# Design review of a minibinder against UPF0102 protein NIES2135_38120

The binder covers a surface of the cyanobacterial UPF0102 protein NIES2135_38120 made up of one face of a helix, the loop and strand that follow it, a separate loop and the C-terminal tail. This surface mixes nonpolar side chains with polar and charged ones.

Target sequence: MLKENCFKIVPVDQQNSTSEIGTSGENFVADWLQTQGATILARNWTCRSGELDLVAQTQDQVVAFVEVKTRSRGNWDNHGALAITAAKQRKIITAAQLFLLKHPHLAHLACRFDVALVRKRGNPRTSPHLTKNQFVLQDYICDAFF

Starting binder, 77 residues: PPPTIRVRLPDTTLAELDALDDDYDPDEPVDGEFTYTKDGRSVTLRIYVPIGVYKSGQYDRLLRFYAVMAAYRLARQ

In silico complex, binder last:
Amino acid sequence: MLKENCFKIVPVDQQNSTSEIGTSGENFVADWLQTQGATILARNWTCRSGELDLVAQTQDQVVAFVEVKTRSRGNWDNHGALAITAAKQRKIITAAQLFLLKHPHLAHLACRFDVALVRKRGNPRTSPHLTKNQFVLQDYICDAFF
Amino acid sequence: PPPTIRVRLPDTTLAELDALDDDYDPDEPVDGEFTYTKDGRSVTLRIYVPIGVYKSGQYDRLLRFYAVMAAYRLARQ
């Protein structure tokens, strides 16, 4: 019913790892999801047919397969979910069904396919003094495709 | 009455699958249609059937995934 905003977008200064420069946008989204009460089940899960950037279980017991799209220049010029090709969606869905096959305790849960749009602040080549707060969550799109 | 499920693969896809020898990627999917019907209402989803599932005939977990997704969508209609 109110599923379009499955998480409140919290404008947080996500704590980038101070011990690691170049923390990926995927790690940034994983941290953000945890602040939203989700549990991270897998990161960069790969099978022969495809890959999953993040797998999370929400507090309301939905398995979210999250595709993370990171851009370092400009804002997204369209809805990022529409930029995922049918071929990419097929690979993500195929990997998701295999993931659930290998985790039978999750197989009864509803799942969804989300897209996280991340902007990387401060290109190191043009803003070398920026070593923290390199990522901003531009948007999080619940049920982006399937 | 219990829900019903139908999976349909195109005839060309079935012919390709039947012509495969033992040198295939079991995780490579083929495209089909999954139809879930409950209480006279239906939803049809694209299903991705791994060749290994087709060859083994062991569909139970694959169909559970799609049945859960279909039931969720049907309830939100």
């Amino acid at each position: 019913m109110l599923k379009e905003n499955c998480f409140k977008i919290v404008p947080v200064d996500q704590q980038n790892s101070t011990s690691e420069i170049g923390t990926s946008g995927e790690n940034f989204v994983a941290d953000w999801l945890q602040t939203q009460g989700a549990t991270i089940l897998a990161r960069n899960w790969t099978c022969r047919s495809g890959e999953l950037d993040l797998v999370a279980q929400t507090q309301d017991q939905v398995v979210a397969f999250v595709e993370v799209k990171t851009r370092s220049r400009g804002n997204w010029d369209n809805h990022g979910a529409l930029a995922i090709t049918a071929a990419k969606q097929r690979k993500i869905i195929t990997a998701a069904q295999l993931f659930l096959l290998k985790h039978p305790h999750l197989a009864h849960l509803a799942c969804r396919f989300d897209v996280a749009l991340v902007r990387k602040r401060g290109n190191p080549r043009t803003s070398p003094h920026l070593t923290k707060n390199q990522f901003v969550l531009q948007d999080y799109i619940c049920d982006a495709f399937f | 009455p219990p829900p019903t499920i139908r999976v349909r693969l195109p005839d060309t896809t079935l012919a390709e699958l039947d012509a495969l020898d033992d040198d295939y990627d079991p995780d490579e999917p083929v495209d089909g249609e999954f139809t879930y019907t409950k209480d006279g209402r239906s939803v049809t989803l694209r299903i991705y059937v791994p060749i290994g599932v087709y060859k083994s005939g062991q569909y139970d977990r694959l169909l559970r995934f799609y049945a859960v997704m279909a039931a969720y969508r049907l309830a939100r209609q």

All structures and binding effects described here are model predictions, and experiments might show something different.

The starting binder meets the target through its third helix, its second and third strands and an acidic loop. Each variant is made from, and compared with, the working design, meaning the best design up to that point.

Variant 1. The binder carrying p.Lys55Arg/p.Arg64Asp is predicted to bind the target worse. Binder position 55, in the second helix, has no lasting target contact as either lysine or arginine. Binder Arg64, in the third helix, grazes target Ala107 and His108, a contact that aspartate does not maintain. The shorter reach or reversed charge at 64 may be responsible, but the two changes are not tested apart. Neither is kept.

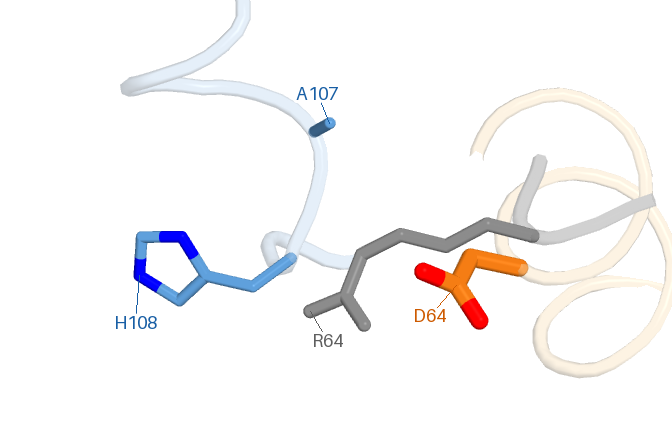
The p.Arg64Asp change, with the old side chain in gray, the new one in orange, and target Ala107 and His108 in blue. These views use one predicted model apiece and draw its polar contacts as dashes; the text counts only contacts that most of the models share.

Variant 2. Our model suggests that p.Tyr48Glu severely hinders recognition of the target. Binder Tyr48, in the third strand, lies against target Arg90 and Ile93 and forms a backbone hydrogen bond with target Gln97. With glutamate, the binder cannot be placed reliably. An acid might seem a good partner for the arginine, but it probably cannot replace the broad surface of the ring.

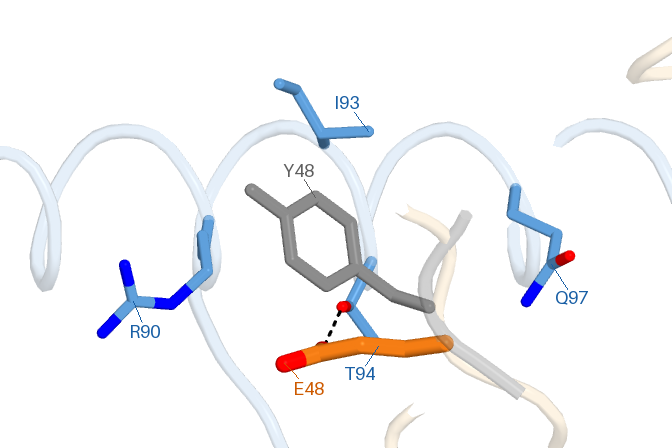
The p.Tyr48Glu change beside target Arg90, Ile93, Thr94 and Gln97.

Variant 3. Under p.Tyr48Ser, the predicted affinity of this binder moves sharply downward. Serine only brushes target Gln97, without the tyrosine's packing against target Arg90 and Ile93 or its backbone hydrogen bond. Both residues have a hydroxyl, so the missing ring is the likely cause. Its packing may also hold the strand where the backbone can bond.

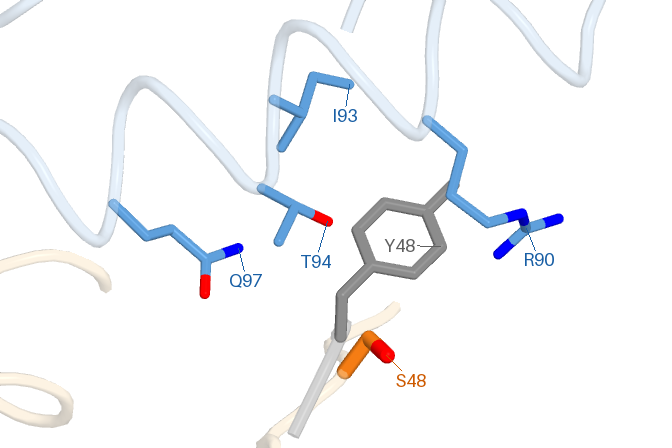
The p.Tyr48Ser change, shown with target Arg90, Ile93, Thr94 and Gln97.

Variant 4. With p.Pro10Asp, the binder is expected to bind the target about as well as before. Binder position 10 sits in a loop, and neither residue makes sustained contact with the target. The added charge and backbone freedom appear to matter little away from the interface. The change is not carried forward.

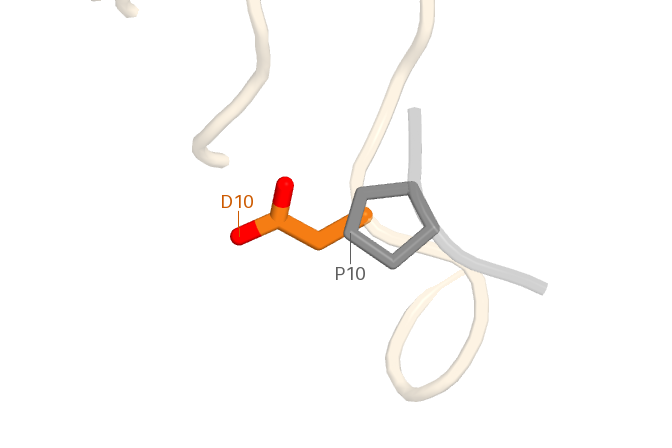
The p.Pro10Asp change, with no target residue near enough to be drawn.

Variant 5. Our model suggests that p.Tyr48Asn hinders recognition of the target. In place of the ring's packing, asparagine makes only glancing contact with target Arg90 and Gln97. Elsewhere, binder Val53 settles against target Leu101, while binder Asp31 loses its salt bridge to target Arg90. The penalty is milder than with glutamate or serine, but all three results point to a need for the bulk of tyrosine against this helix.

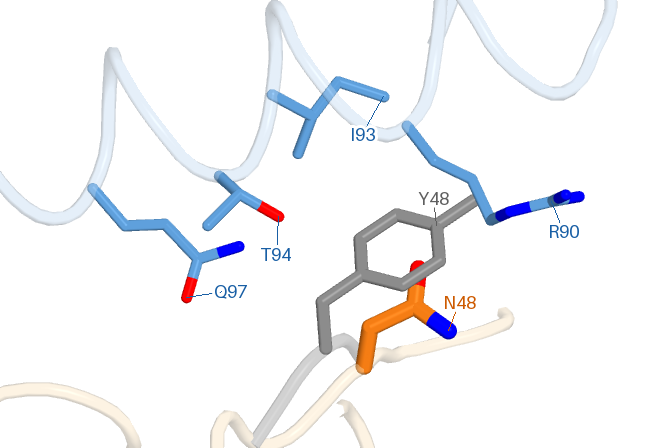
The p.Tyr48Asn change facing target Arg90, Ile93, Thr94 and Gln97.

Variant 6. Under p.Phe65Thr, the computed affinity falls steeply. Binder Phe65 projects from the third helix into a largely nonpolar patch formed by target Gln97, Leu100, Cys111 and Phe146. The threonine variant yields no dependable arrangement of the complex, so its contacts cannot be read. A small, partly polar side chain plausibly leaves this patch poorly covered.

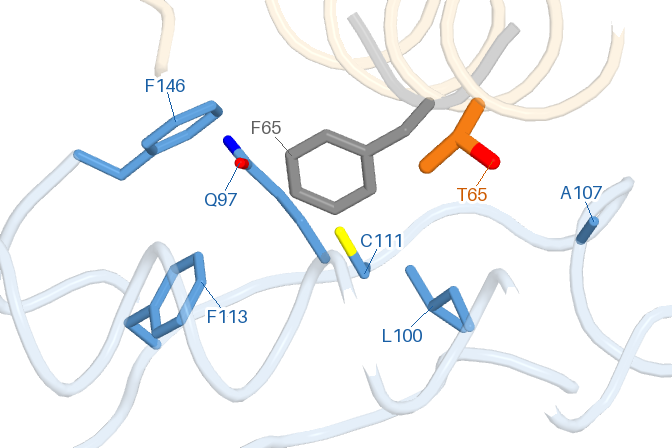
The p.Phe65Thr change among target Gln97, Leu100, Ala107, Cys111, Phe113 and Phe146.

Variant 7. The p.Met69Leu change is predicted to make the binder bind the target worse. Binder Met69, in the third helix, rests on target Cys111 and Phe146; leucine keeps both and adds target Phe113. Binder Phe65 trades target Phe146 for Ile93, and binder Asp27 and Pro29 pick up target Leu98 and Ser49, respectively. These mostly added contacts do not explain the decline, though branched leucine may seat the helix differently from flexible methionine.

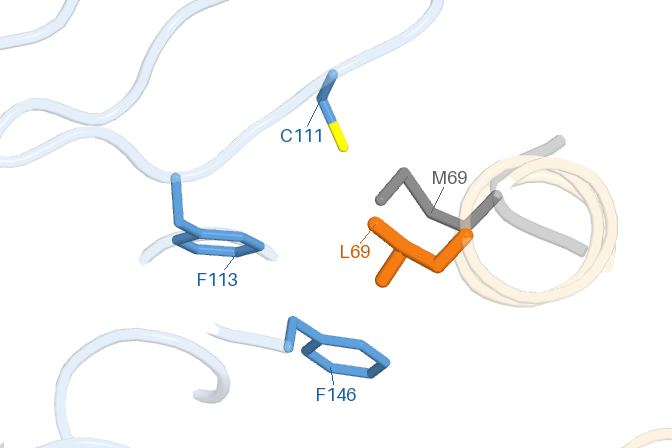
The p.Met69Leu change next to target Cys111, Phe113 and Phe146.

Variant 8. Our model suggests that p.Phe65Tyr greatly impairs recognition of the target. Only a hydroxyl is added to the ring that meets target Gln97, Leu100, Cys111 and Phe146, yet the binder's placement becomes uncertain. The hydroxyl may lack room or a hydrogen-bonding partner. Together with the threonine result, this suggests that polar groups suit the position poorly.

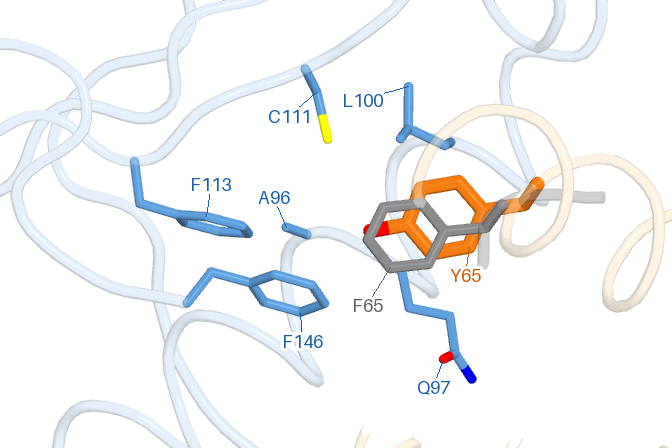
The p.Phe65Tyr change with target Ala96, Gln97, Leu100, Cys111, Phe113 and Phe146.

Variant 9. Under p.Arg61Leu, the modelled affinity hardly moves. Binder Arg61, in the third helix, leans on target Leu101 and donates a hydrogen bond to its backbone. Leucine retains only the packing, so either the bond contributes little or a better nonpolar match offsets its loss. The starting binder remains the working design.

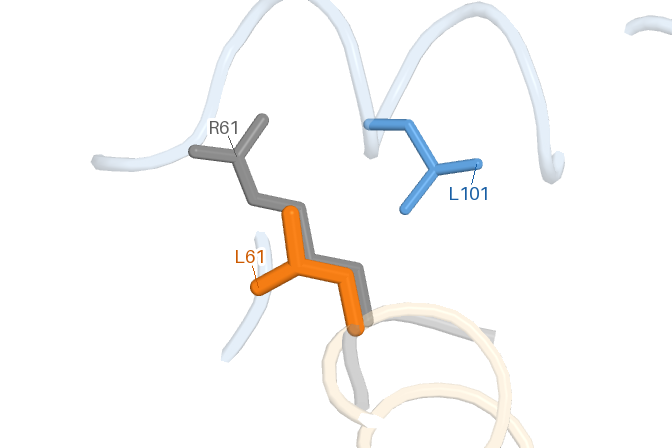
The p.Arg61Leu change beside target Leu101.

Variant 10. The binder carrying p.Pro50Thr is predicted to bind the target better. Binder Pro50, in the third strand, skims target Gln97, and threonine is in equally light contact with target Thr94 and Leu98. More happens elsewhere: binder Arg46 gains a hydrogen bond to target Gln89, and binder Val53 and Val68 meet target Leu101 and Leu109, respectively, while binder Phe65 leaves target Gln97 and Phe146. Removing proline's backbone constraint may let the binder settle differently. This variant becomes the working design.

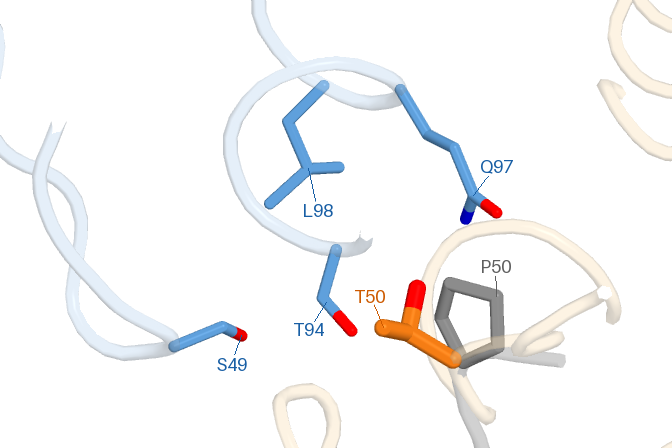
The p.Pro50Thr change near target Ser49, Thr94, Gln97 and Leu98.

Variant 11. Our model suggests that p.Met69Trp/p.Arg73Lys enhances recognition of the target. Binder Trp69 keeps methionine's contacts with target Cys111 and Phe146, extends to target Leu100 and Ala110, and hydrogen-bonds to the backbone of target Leu109. A helical turn away, binder Lys73 preserves the salt bridge to target Asp143 that arginine makes in the working design, but gives up contact with target Phe146. The indole, a broad nonpolar ring with an NH donor, seems well matched to this site, although neither change is isolated. Both are carried forward.

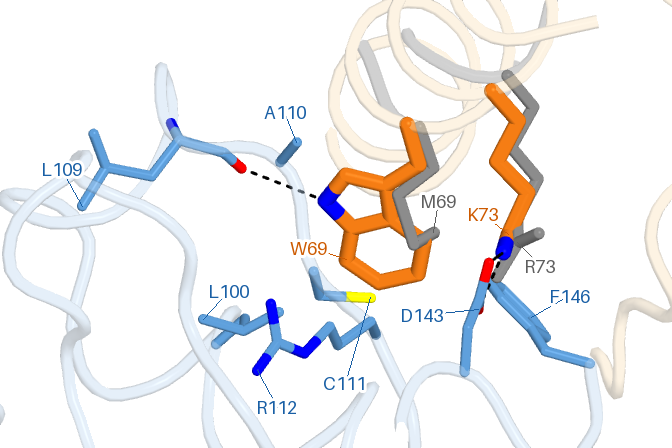
The p.Met69Trp/p.Arg73Lys changes with target Leu100, Leu109, Ala110, Cys111, Asp143 and Phe146.

Variant 12. Under p.Gln58Val/p.Trp69Val, the predicted affinity moves far downward. Binder Gln58, in the third helix, has only marginal contact with target Leu101, whereas binder Trp69 spans the patch from target Leu100 to Phe146. With the two valines, the model finds no trustworthy placement. Losing the indole's reach and hydrogen bond is the likelier cause, but the change at 58 may contribute, as valine is a poor helix former.

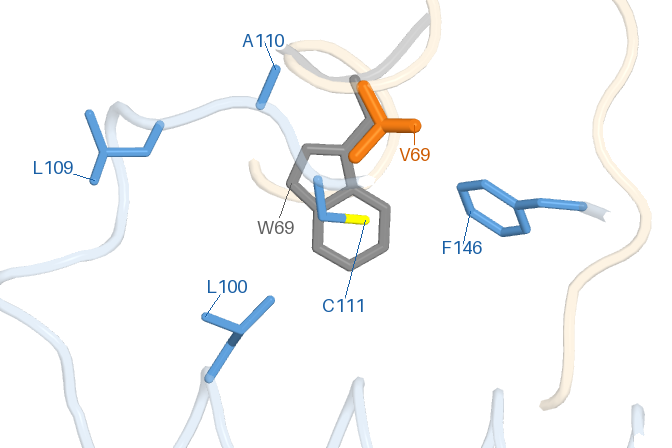
The p.Trp69Val change, laid onto the earlier design's pose, with target Leu100, Leu109, Ala110, Cys111 and Phe146.

Variant 13. With p.Thr50Pro, the binder is expected to bind the target much worse. Binder Thr50 now lightly touches target Ser49 and Thr94, while the restored proline presses against target Leu98. Binder Asp25 gains a salt bridge to target Arg48, and binder Pro29 and Val68 reach target Thr94 and Ala110. However, binder Leu62 and Tyr66 part from target Gln97 and Phe146, respectively, and binder Trp69 loses its hydrogen bond. As in variant 10, position 50 seems to act through the seating of the whole binder. Threonine stays.

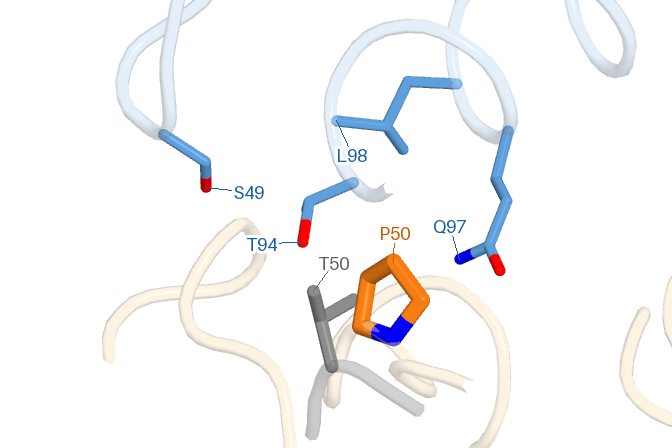
The p.Thr50Pro change alongside target Ser49, Thr94, Gln97 and Leu98.

Variant 14. Our model suggests that p.Val68Leu/p.Tyr72Lys strongly hinders recognition of the target. In the working design's third helix, Val68 sits against target Leu109 and Tyr72 covers target Val62 and Ala110. The variant's position on the target is too uncertain to assign contacts. Lysine may be a poor substitute for a ring over nonpolar residues, or leucine may crowd the target loop; the pair cannot distinguish these explanations.

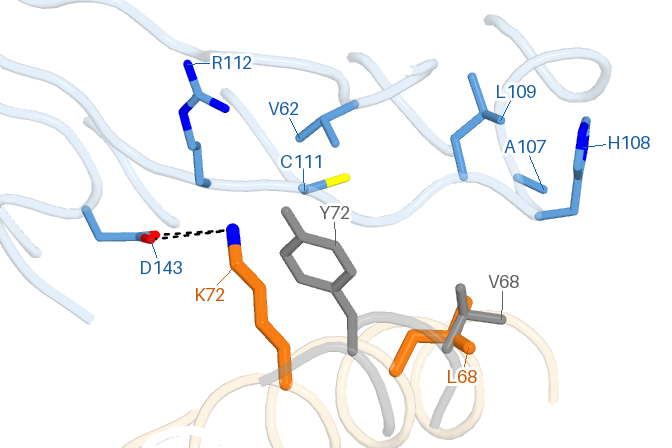
The p.Val68Leu/p.Tyr72Lys changes near target Val62, Ala107, His108, Leu109, Cys111, Arg112 and Asp143.

Variant 15. Under p.Leu45Ile/p.Lys73Arg, the computed affinity drops markedly. Binder position 45, in the third strand, contacts target Phe146 with either side chain. Binder Arg73 gives up lysine's salt bridge to target Asp143, instead lying against target Phe146 and hydrogen-bonding to its backbone. Binder Arg76 takes over the salt bridge. Meanwhile, binder Tyr66 loses its packing with target Gln97 and Phe146, and binder Trp69 reaches target Phe113 but loses its bond to target Leu109. Either change could be disturbing the fit around the target's tail, and neither is kept.

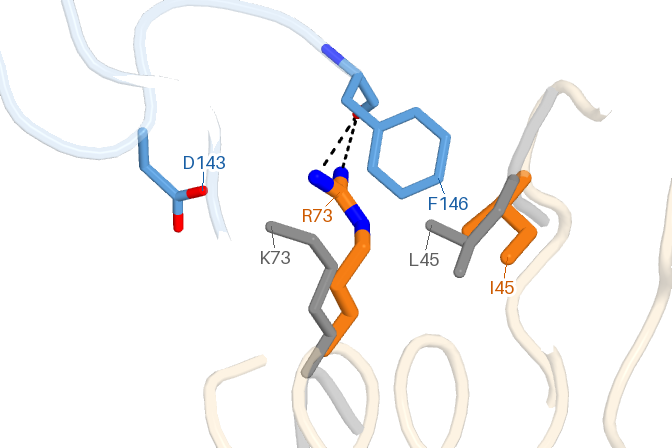
The p.Leu45Ile/p.Lys73Arg changes beside target Asp143 and Phe146.

Variant 16. The p.Phe65Ile change is predicted to make the binder bind the target better. In the working design, Phe65 lies against target Leu100, Leu101 and Ala107, a different setting from the one in which threonine and tyrosine are tested. Isoleucine keeps these partners, and binder Val68 gains contact with target His108. A smaller but still wholly nonpolar side chain may let the helix sit closer to the target loop. The change is kept.

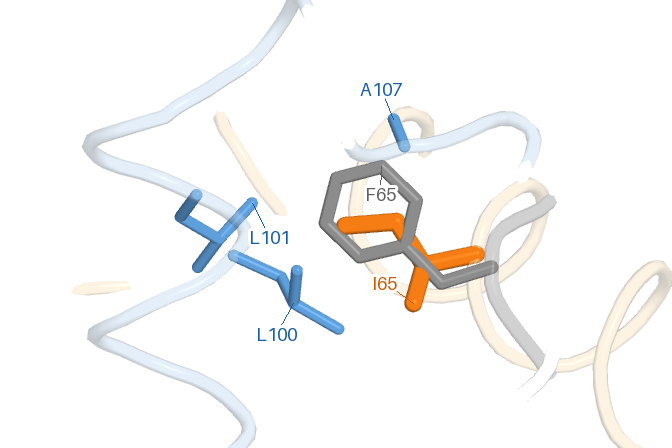
The p.Phe65Ile change with target Leu100, Leu101 and Ala107.

Variant 16 is the best design overall. It differs from the start by p.Pro50Thr/p.Phe65Ile/p.Met69Trp/p.Arg73Lys and is predicted to bind far better, with a confidently modelled interface.

Final binder sequence: PPPTIRVRLPDTTLAELDALDDDYDPDEPVDGEFTYTKDGRSVTLRIYVTIGVYKSGQYDRLLRIYAVWAAYKLARQ

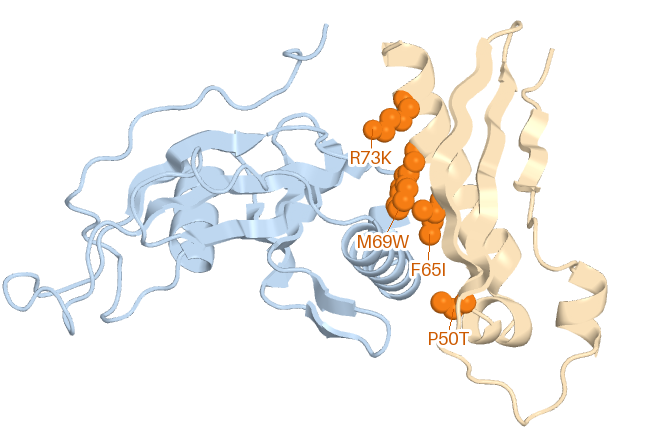
The whole final complex, with the target in pale blue, the binder in pale orange and the side chains that differ from the start as orange spheres.

The predictions favor a binder whose third helix lays a nonpolar face across target Leu100, Leu101, Ala110, Cys111 and Phe146. On the binder, that means a hydrophobic residue without a hydroxyl at 65, preferably isoleucine in the final setting, and tryptophan at 69 together with lysine at 73, which pairs with target Asp143. Binder Val68 and Tyr72, tested only together, are best retained. Along the target helix, the predictions favor the ring of binder Tyr48 against target Arg90 and Ile93, with threonine nearby at binder position 50. Binder Tyr66 hydrogen-bonds to target Gln97, and binder Asp27 and Asp31 pair with target Arg48 and Arg90, though no variant changes these residues.

Binder position 61 accepts arginine or leucine. The predictions argue against smaller polar or acidic residues at binder position 48, proline at 50, threonine or tyrosine at 65, and leucine at 69. On the weaker evidence of paired changes, they also disfavor valine at 69, aspartate at 64, lysine at 72, and isoleucine at 45 combined with arginine at 73.